# Designing a nanobody against an archaeal AsnC/Lrp protein

The target is an archaeal transcription regulator AsnC/Lrp ligand binding domain-containing protein.

Target sequence: MVIGITMVKVVHGQERSVYCSIKGKDGILDVYHIFGEYDFFVVLQAEGLVKLSELMENIQETHNVVLARTILVGWDSGLQEHPAAKAQV

Starting nanobody, numbered sequentially along the chain: QVQLQESGGGLVQPGGSLRLSCAASGSSVSPLLMGWYRQDPGKGRELVALITSSGRISYAGSVKGRFTISRDNAKNTVYLEMSSLKPEDTAVYYCNALAEVEDGIFEQFWGQGTQVTVSS

Here is the predicted structure of the unmutated complex.
């Protein structure tokens, strides 16, 4: 079991619609509305990294999602930066 | 800075029970996530249980049905009720919290660890 933290930016005015779409997906543990550059903080749960990556892609492809960026993935040593997030320095 | 303090570890026999506690202090910000990790000597830490501020829970498969995580948001405290303990549950247990320290900025915090020993 692995945990992922994904921040999601949505089309302005579509927050409720995207919330419902994301909340209904398998592997979504919780969804928080946040302030700043992103609109949602999404806690993901999956059986392994491959399944987690599939869920992250599904979120990115969700209608009215502008950007989905996974910032933390939890395995051996707690929640760590996702490799793609490190590449965006 | 958020500081985490664990308590409740100790030595128990197989089949025994323990209750771990972890209090978060040093900030008015309530952590979005709190949980427990454990570590065997010479190995990495593994997630044991995680609870969100809204009460959603995730357990490692090896502890599901034996461990119960709970949380008191007013006290920023997380609990781990461990039952039916096995020798393989022997580890240092670390409290973990993820908190928003600025808008859209998240930081992860760790406790010092508490030893749990289950001896046959």
């Amino acid at each position: 079991m692995v945990i992922g933290i994904t921040m999601v930016k949505v089309v302005h005015g579509q927050e409720r619609s995207v919330y419902c779409s994301i909340k209904g997906k398998d592997g979504i543990l919780d969804v928080y509305h946040i302030f700043g550059e992103y609109d949602f903080f999404v806690v993901l749960q999956a059986e392994g990294l491959v399944k987690l990556s599939e869920l992250m892609e599904n979120i990115q492809e969700t209608h009215n999602v502008v950007l989905a960026r996974t910032i933390l993935v939890g395995w051996d040593s707690g929640l760590q930066e996702h490799p793609a997030a490190k590449a965006q320095v | 800075q958020v500081q985490l303090q664990e308590s409740g570890g100790g030595l128990v026999q197989p089949g025994g029970s323990l209750r771990l506690s972890c209090a978060a202090s040093g900030s008015s910000v309530s952590p979005l996530l709190m949980g427990w990790y454990r570590q065997d000597p010479g190995k990495g830490r593994e997630l044991v249980a995680l609870i969100t501020s809204s009460g959603r829970i995730s357990y490692a498969g090896s502890v599901k049905g034996r461990f119960t995580i709970s949380r008191d948001n007013a006290k920023n405290t997380v609990y781990l009720e461990m039952s039916s303990l096995k020798p393989e549950d022997t580890a240092v247990y670390y409290c973990n919290a993820l908190a928003e320290v600025e808008d859209g900025i998240f930081e992860q915090f760790w406790g010092q660890g508490t030893q749990v020993t289950v001896s046959s």

All structures and outcomes here are computed, and none has been checked by experiment.

## 1. T52K + F106Y

The binder's T52 (CDR2) hydrogen-bonds to target D30 and Y32, while F106 (CDR3) rests against target M7, I34 and F41. What happens with lysine and tyrosine?

The variant ranks worse than its parent, the best design so far, which stays in place. It cannot be docked reliably, so its contacts offer no explanation.

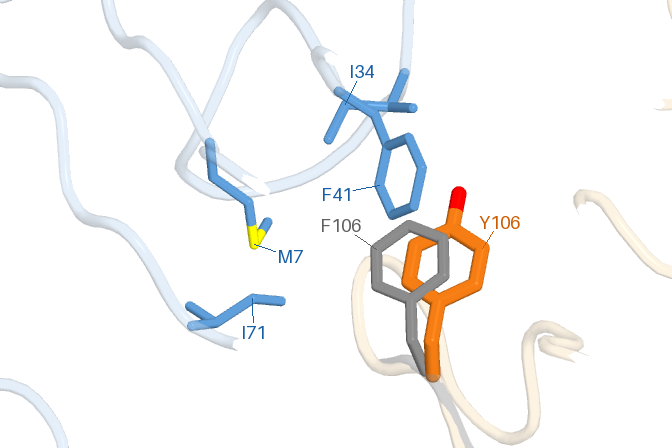
F106Y near target M7, I34, F41 and I71, overlaid on the parent's pose, with the old side chain gray, the new one orange and target residues blue. Here and below, any dashes link polar atoms that lie close in one sampled model; some don't hold up in repeat predictions, and the text doesn't count them.

## 2. S54K + S58E

In CDR2, S54 hydrogen-bonds to target D30 and Y32, and S58 to target Q45. How do charged side chains fare here?

They are predicted to destabilize the complex severely, and the parent stays. No dependable pose emerges, and either replacement could be responsible.

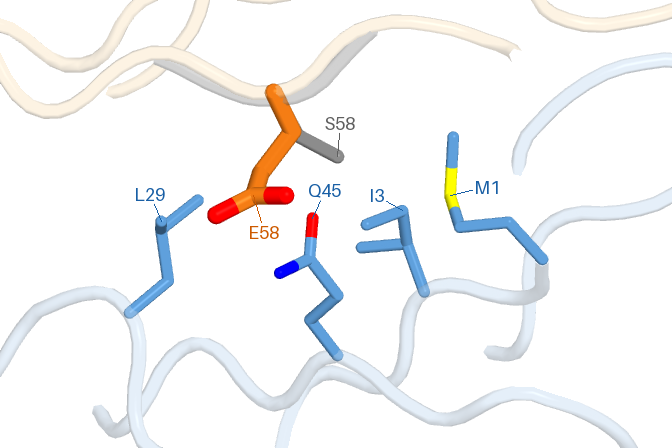
S58E near target M1, I3, L29 and Q45, overlaid on the parent's pose.

## 3. R56G + S58T

CDR2's R56 lies against target L29 and D30, close to the like charge of target K23, and S58 bonds to target Q45. What follows from removing one side chain and branching the other?

The pair is predicted to be deleterious and is dropped. The pose is uncertain, but any relief from charge repulsion seems insufficient to compensate.

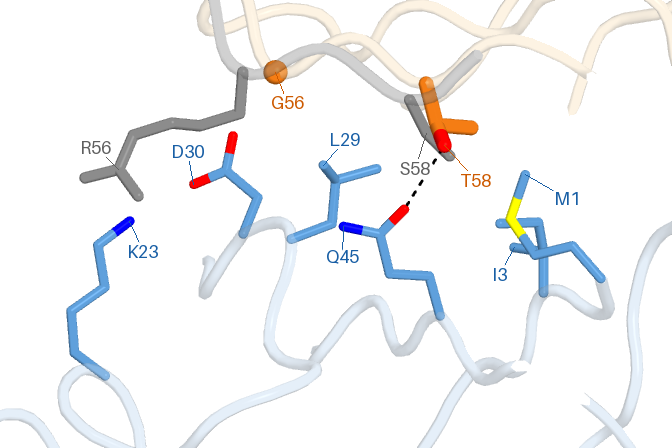
S58T and R56G with target K23, L29, D30 and Q45.

## 4. S54R + I57A

S54 hydrogen-bonds to target D30 and Y32, while I57, also in CDR2, only grazes target L29. What do arginine and alanine bring?

They are predicted to boost binding greatly, and this variant becomes the parent. R54 lies along target D30 and Y32, forming a salt bridge with D30 and a hydrogen bond to the V31 backbone. A57 stays peripheral, so arginine is the likelier contributor, though it is not tested alone. Framework E46 and L47 also gain contacts with target S77 and G74, respectively.

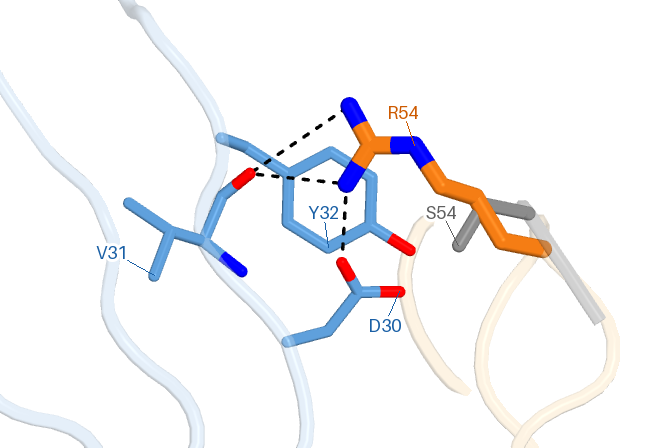
S54R with target D30, V31 and Y32.

## 5. R54T + Y59W

R54 engages the target strand at D30, V31 and Y32, whereas CDR2's Y59 just brushes target M1. How do threonine and tryptophan compare?

This variant ranks worse, so the parent stands. T54 hydrogen-bonds to target D30, but the salt bridges that R54 and R56 made there disappear. W59 adds no real contact. Threonine probably lacks the necessary reach and charge.

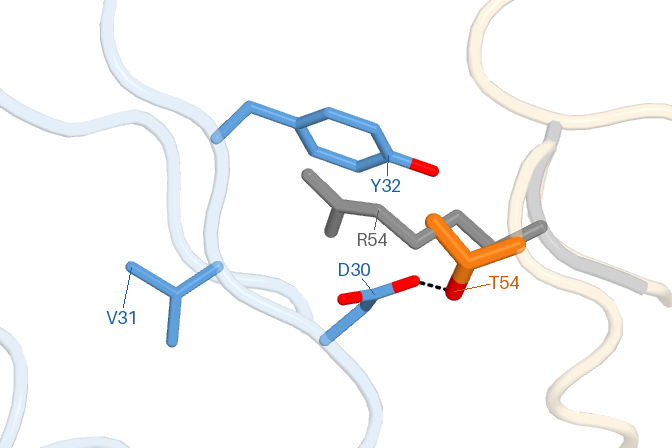
R54T with target D30, V31 and Y32.

## 6. L32H + R56G

The binder's L32 (CDR1) nestles against target Y32 and F41. R56 covers target L29 and forms a salt bridge with D30. What do histidine and glycine do?

They are predicted to be highly damaging and are discarded. H32 keeps both aromatic neighbors, but G56 gives up the salt bridge. The binder also moves, breaking framework hydrogen bonds to target V73 and S77, so the cost may extend beyond the replaced sites.

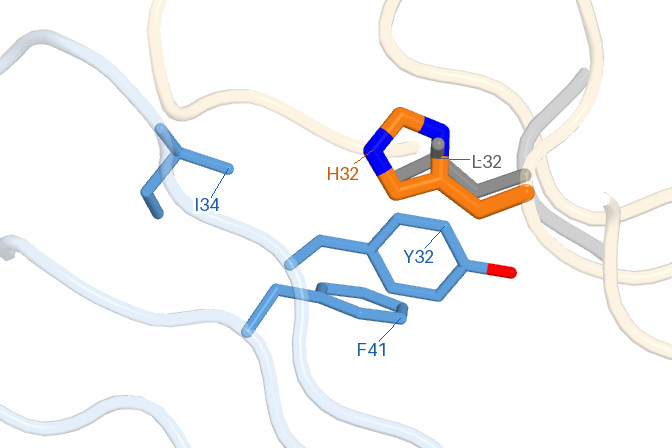
L32H with target Y32, I34 and F41.

## 7. R56G + D103G

R56 contacts target L29 and D30, and D103 (CDR3) leans on target loop residue F35. What if both become glycine?

Binding is predicted to diminish sharply, and the parent remains. Neither glycine holds a lasting contact, and F106 lets go of target M7. Lost surface contact and floppier loops are plausible causes.

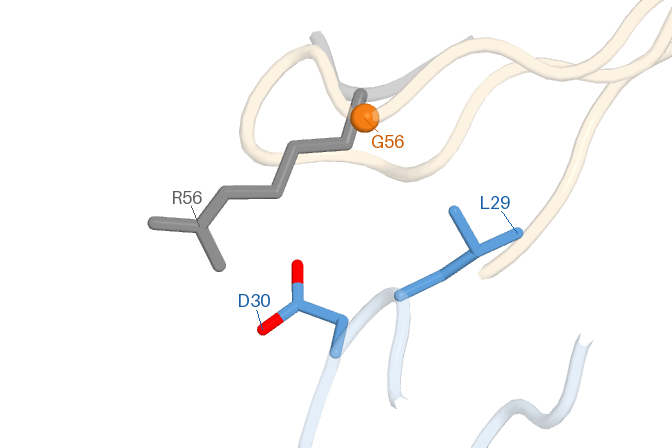
R56G with target L29 and D30.

## 8. D103Y + F106I

D103 touches target F35, and F106 covers target M7, I34 and F41. What comes of adding a ring at one CDR3 site and removing one at the other?

The result ranks worse and is set aside. Y103 still meets target F35. I106 gains a backbone hydrogen bond with target V89 but loses I34, suggesting that it covers this nonpolar patch less fully.

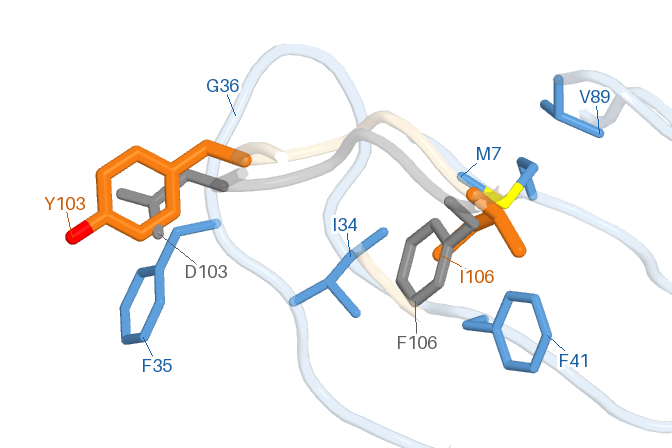
F106I and D103Y with target M7, I34, F35, F41 and V89.

## 9. E100R + D103Y

In CDR3, E100 skims target F35 and D103 lies against it. What is the effect of replacing both acids?

It is predicted to be deleterious, leaving the parent unchanged. Y103 spreads over target F35 and G36, but R100 finds no consistent partner and F106 loses target M7. The bulkier residues may disturb the way CDR3 sits.

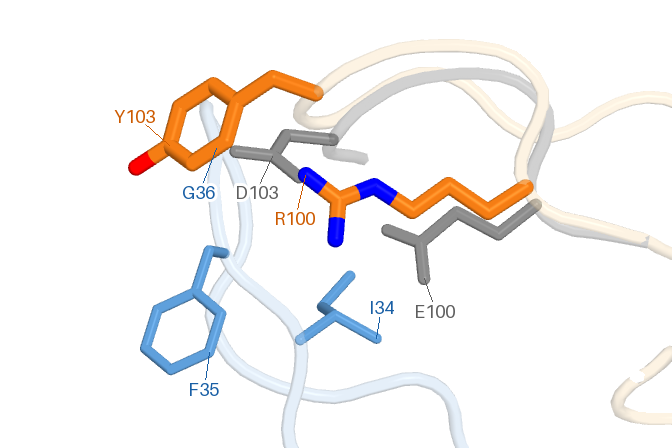
D103Y and E100R with target I34, F35 and G36.

## 10. S53K + L98I

CDR2's S53 hydrogen-bonds to target Y32, and CDR3's L98 sits on target strand residues I5 and F41. How do lysine and isoleucine fit?

They are predicted to stabilize the complex, and both are carried forward. K53 keeps the backbone hydrogen bond and now lies against target Y32. I98 touches target I5 and V73, while the binder's L33 picks up target F41. Closer nonpolar packing could explain the gain, though neither replacement is isolated.

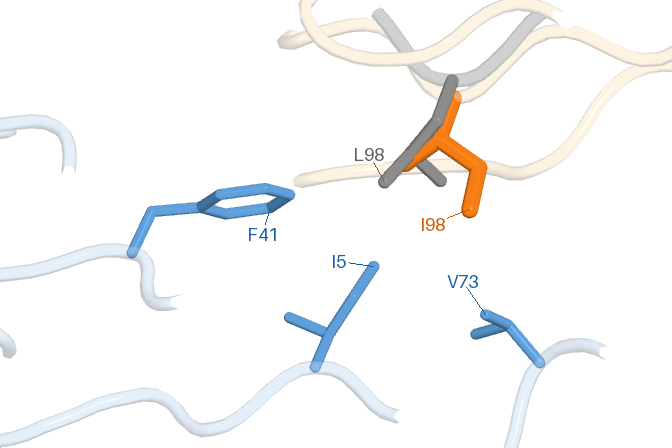
L98I with target I5, F41 and V73.

## 11. A57I + D103S

A57 lightly touches target L29, and D103 rests on target F35. What happens when isoleucine returns and the acid becomes serine?

The combination is predicted to be advantageous and becomes the parent. S103 hydrogen-bonds to the backbone of target F35, while I57 remains marginal. R56 lies against target D30 without its salt bridge. A small hydroxyl may suit the loop's backbone, but the credit cannot be divided.

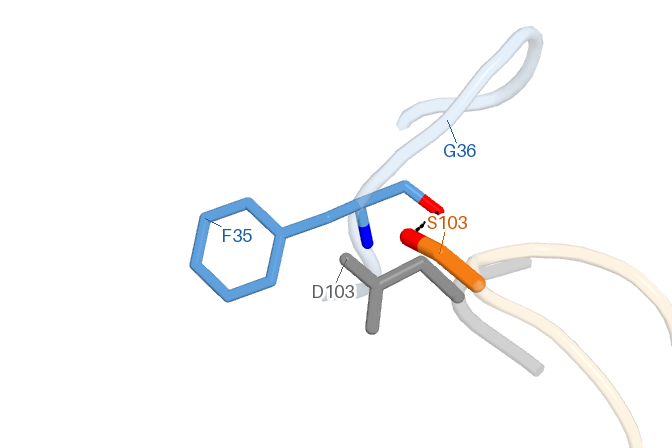
D103S with target F35 and G36.

## 12. L33F + F106L

L33 (CDR1) contacts target I5, F41 and V43, while F106 contacts target M7, I34 and F41. What if leucine and phenylalanine trade places?

The swap ranks far worse and is not kept. F33 loses target F41, L106 trades target M7 and I34 for I5, and T52 and R54 lose their hold on target Y32. Shape appears to matter as well as hydrophobicity.

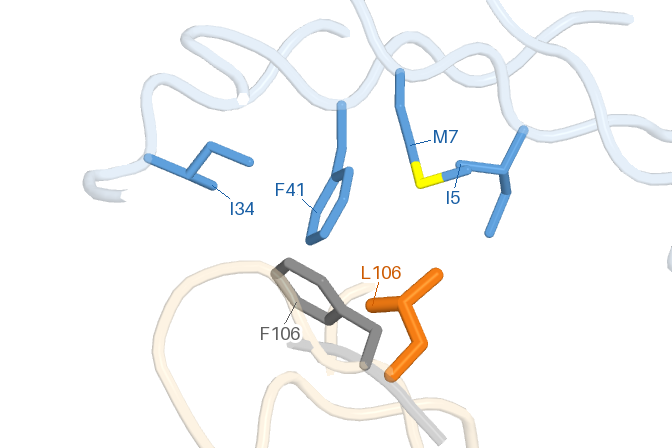
F106L with target I5, M7, I34 and F41.

## 13. S58N + S103E

S58 hydrogen-bonds to target Q45, and S103 to the target F35 backbone. How do larger polar residues behave?

They are predicted to destabilize the complex greatly, so both serines stay. N58 still bonds to target Q45, but E103 merely leans on F35. The binder repositions, and E46 loses contacts with target D76 and S77. The extra length may disturb the overall fit.

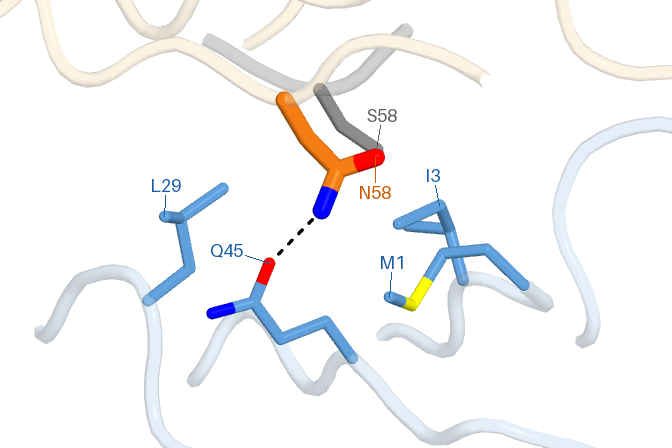
S58N with target M1, I3, L29 and Q45.

## 14. S103N + G104V

S103 and G104, neighbors in CDR3, both hydrogen-bond to the backbone of target F35. What do asparagine and valine change?

A large predicted loss of binding leaves the parent in place. Both bonds vanish: N103 has no regular partner, and V104 only lies against target F35 and G36. The close backbone approach may depend on glycine's small size and flexibility.

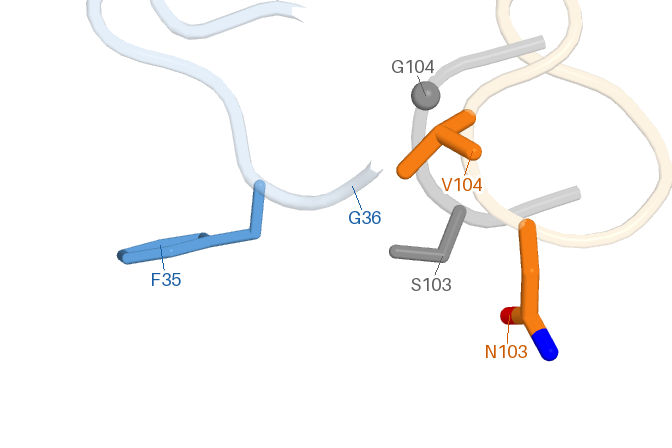
G104V and S103N with target F35 and G36.

## 15. T52Q + F106I

T52 touches target L29 and hydrogen-bonds to D30 and Y32, while F106 covers target M7, I34 and F41. How does the binder respond to glutamine and isoleucine?

The pair is predicted to be strongly deleterious and is dropped. No trustworthy pose results. I106 retained a pose in variant 8, which casts some suspicion on the longer side chain at 52.

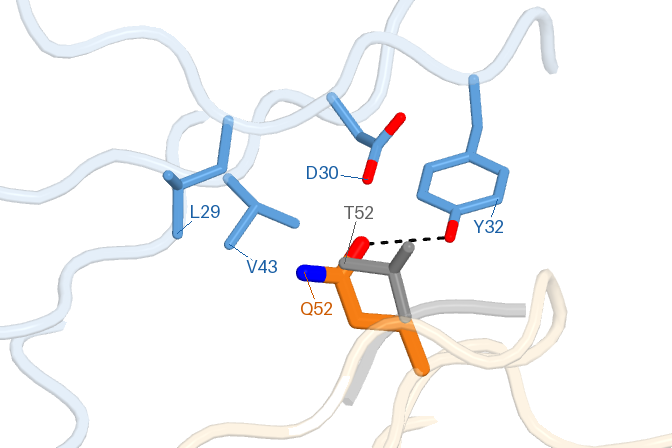
T52Q with target L29, D30, Y32 and V43.

## 16. I57R + G104I

I57 grazes target L29 and Q45, and G104 pairs its backbone with that of target F35. What does added bulk do?

The variant ranks much worse, and the parent holds. R57 stays at the margin, while I104 touches target G36 and loses the F35 bond. As with valine, a branched side chain probably obstructs the pairing.

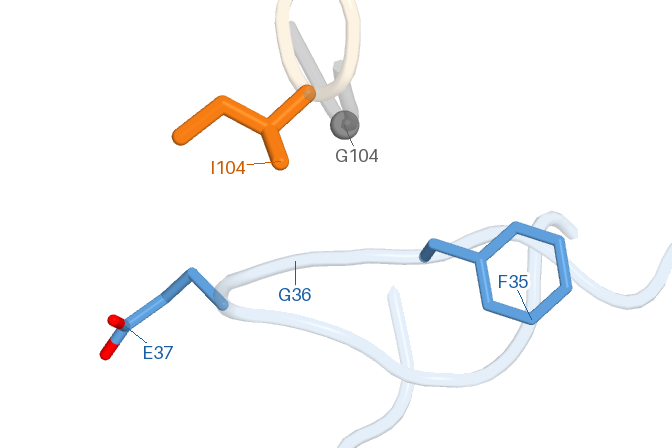
G104I with target F35, G36 and E37.

## 17. K53F + F106N

K53 lies against target Y32 and bonds to it through the backbone, while F106 sits on target M7, I34 and F41. What do an aromatic ring and a polar amide offer?

They are predicted to be very damaging, and neither is retained. F53 touches target Y32 without the hydrogen bond. N106 gains a backbone hydrogen bond to target R69 but loses I34, and the binder settles differently. A small amide seems a poor match for the nonpolar patch.

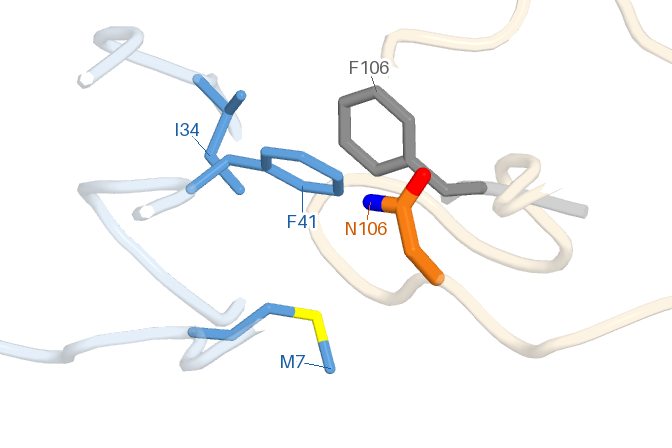
F106N with target M7, I34 and F41.

## 18. L33M + S58R

L33 contacts target I5, F41 and V43, and S58 bonds to target Q45. How do long, flexible side chains fare?

They are predicted to diminish binding markedly, so the parent stays. R58 keeps the Q45 bond and adds target M1 and L29, but M33 loses target F41. Framework contacts with target M1, D76 and S77 are lost too, which may outweigh the additions.

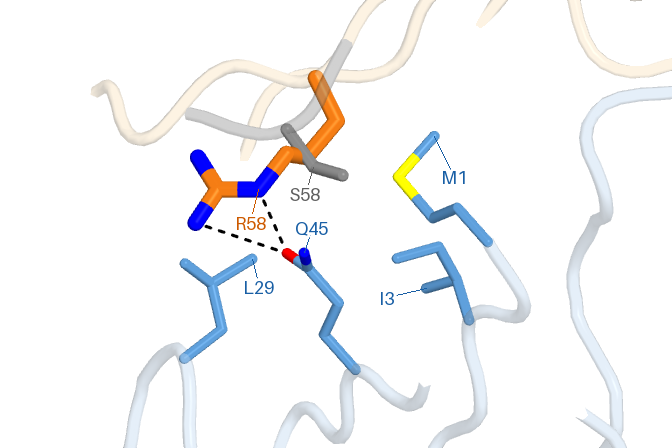
S58R with target M1, I3, L29 and Q45.

## 19. L33F + Q108Y

L33 sits on target I5, F41 and V43, while CDR3's Q108 brushes target V73 and V89. What results from aromatic residues at both sites?

The variant ranks far worse and is discarded. F33 keeps leucine's partners and adds target V73, and Y108 only skims target L72. The binder changes position, and E46 releases target D76 and S77. The larger rings may gain local contact at the framework's expense.

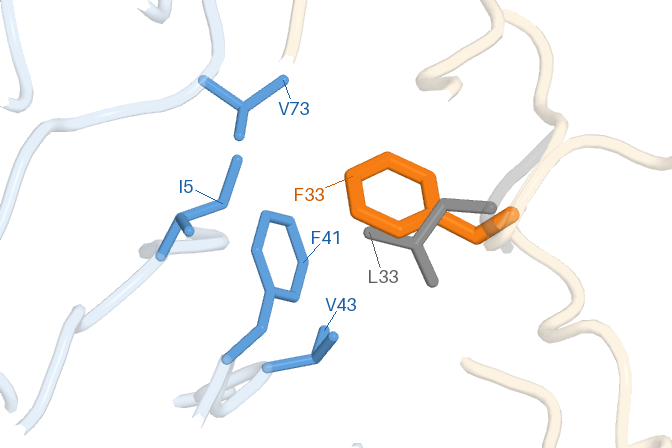
L33F with target I5, F41, V43 and V73, with the parent overlaid on the variant's pose.

## The best design overall

Variant 11 carries S53K + S54R + L98I + D103S. It ranks far better than the starting nanobody, and its interface is predicted with confidence.

Final sequence: QVQLQESGGGLVQPGGSLRLSCAASGSSVSPLLMGWYRQDPGKGRELVALITKRGRISYAGSVKGRFTISRDNAKNTVYLEMSSLKPEDTAVYYCNAIAEVESGIFEQFWGQGTQVTVSS

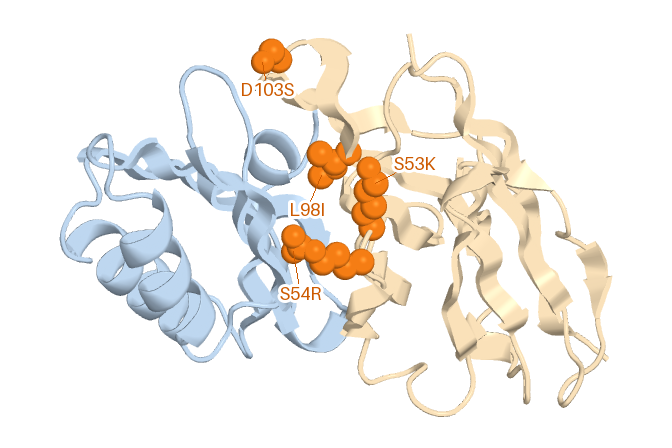
The final complex, with the target pale blue, the binder pale orange and side chains that differ from the start as orange spheres.

## What this target wants from a binder

Because replacements came in pairs, preferences at single positions are inferences.

On the target's nonpolar surface (I5, M7, I34, F41, V43 and V73), the predictions favor aliphatic L32, L33 and I98 together with aromatic F106. Along the target's L29 to Y32 strand, they favor a short hydroxyl at binder position 52, lysine at 53 and arginine at 54 and 56, with R54 forming a salt bridge to target D30.

Small residues are favored elsewhere: S58 opposite target Q45, and S103 and G104 against the target F35 backbone. The framework also carries part of the interface, with Y37, E46, L47, A60 and G61 meeting the target from V73 to S77.

The predictions disfavor glycine at 56, larger side chains at 33, 52, 58 and 104, and every replacement tried for F106. They also disfavor local gains that loosen the framework's hold on target D76 and S77.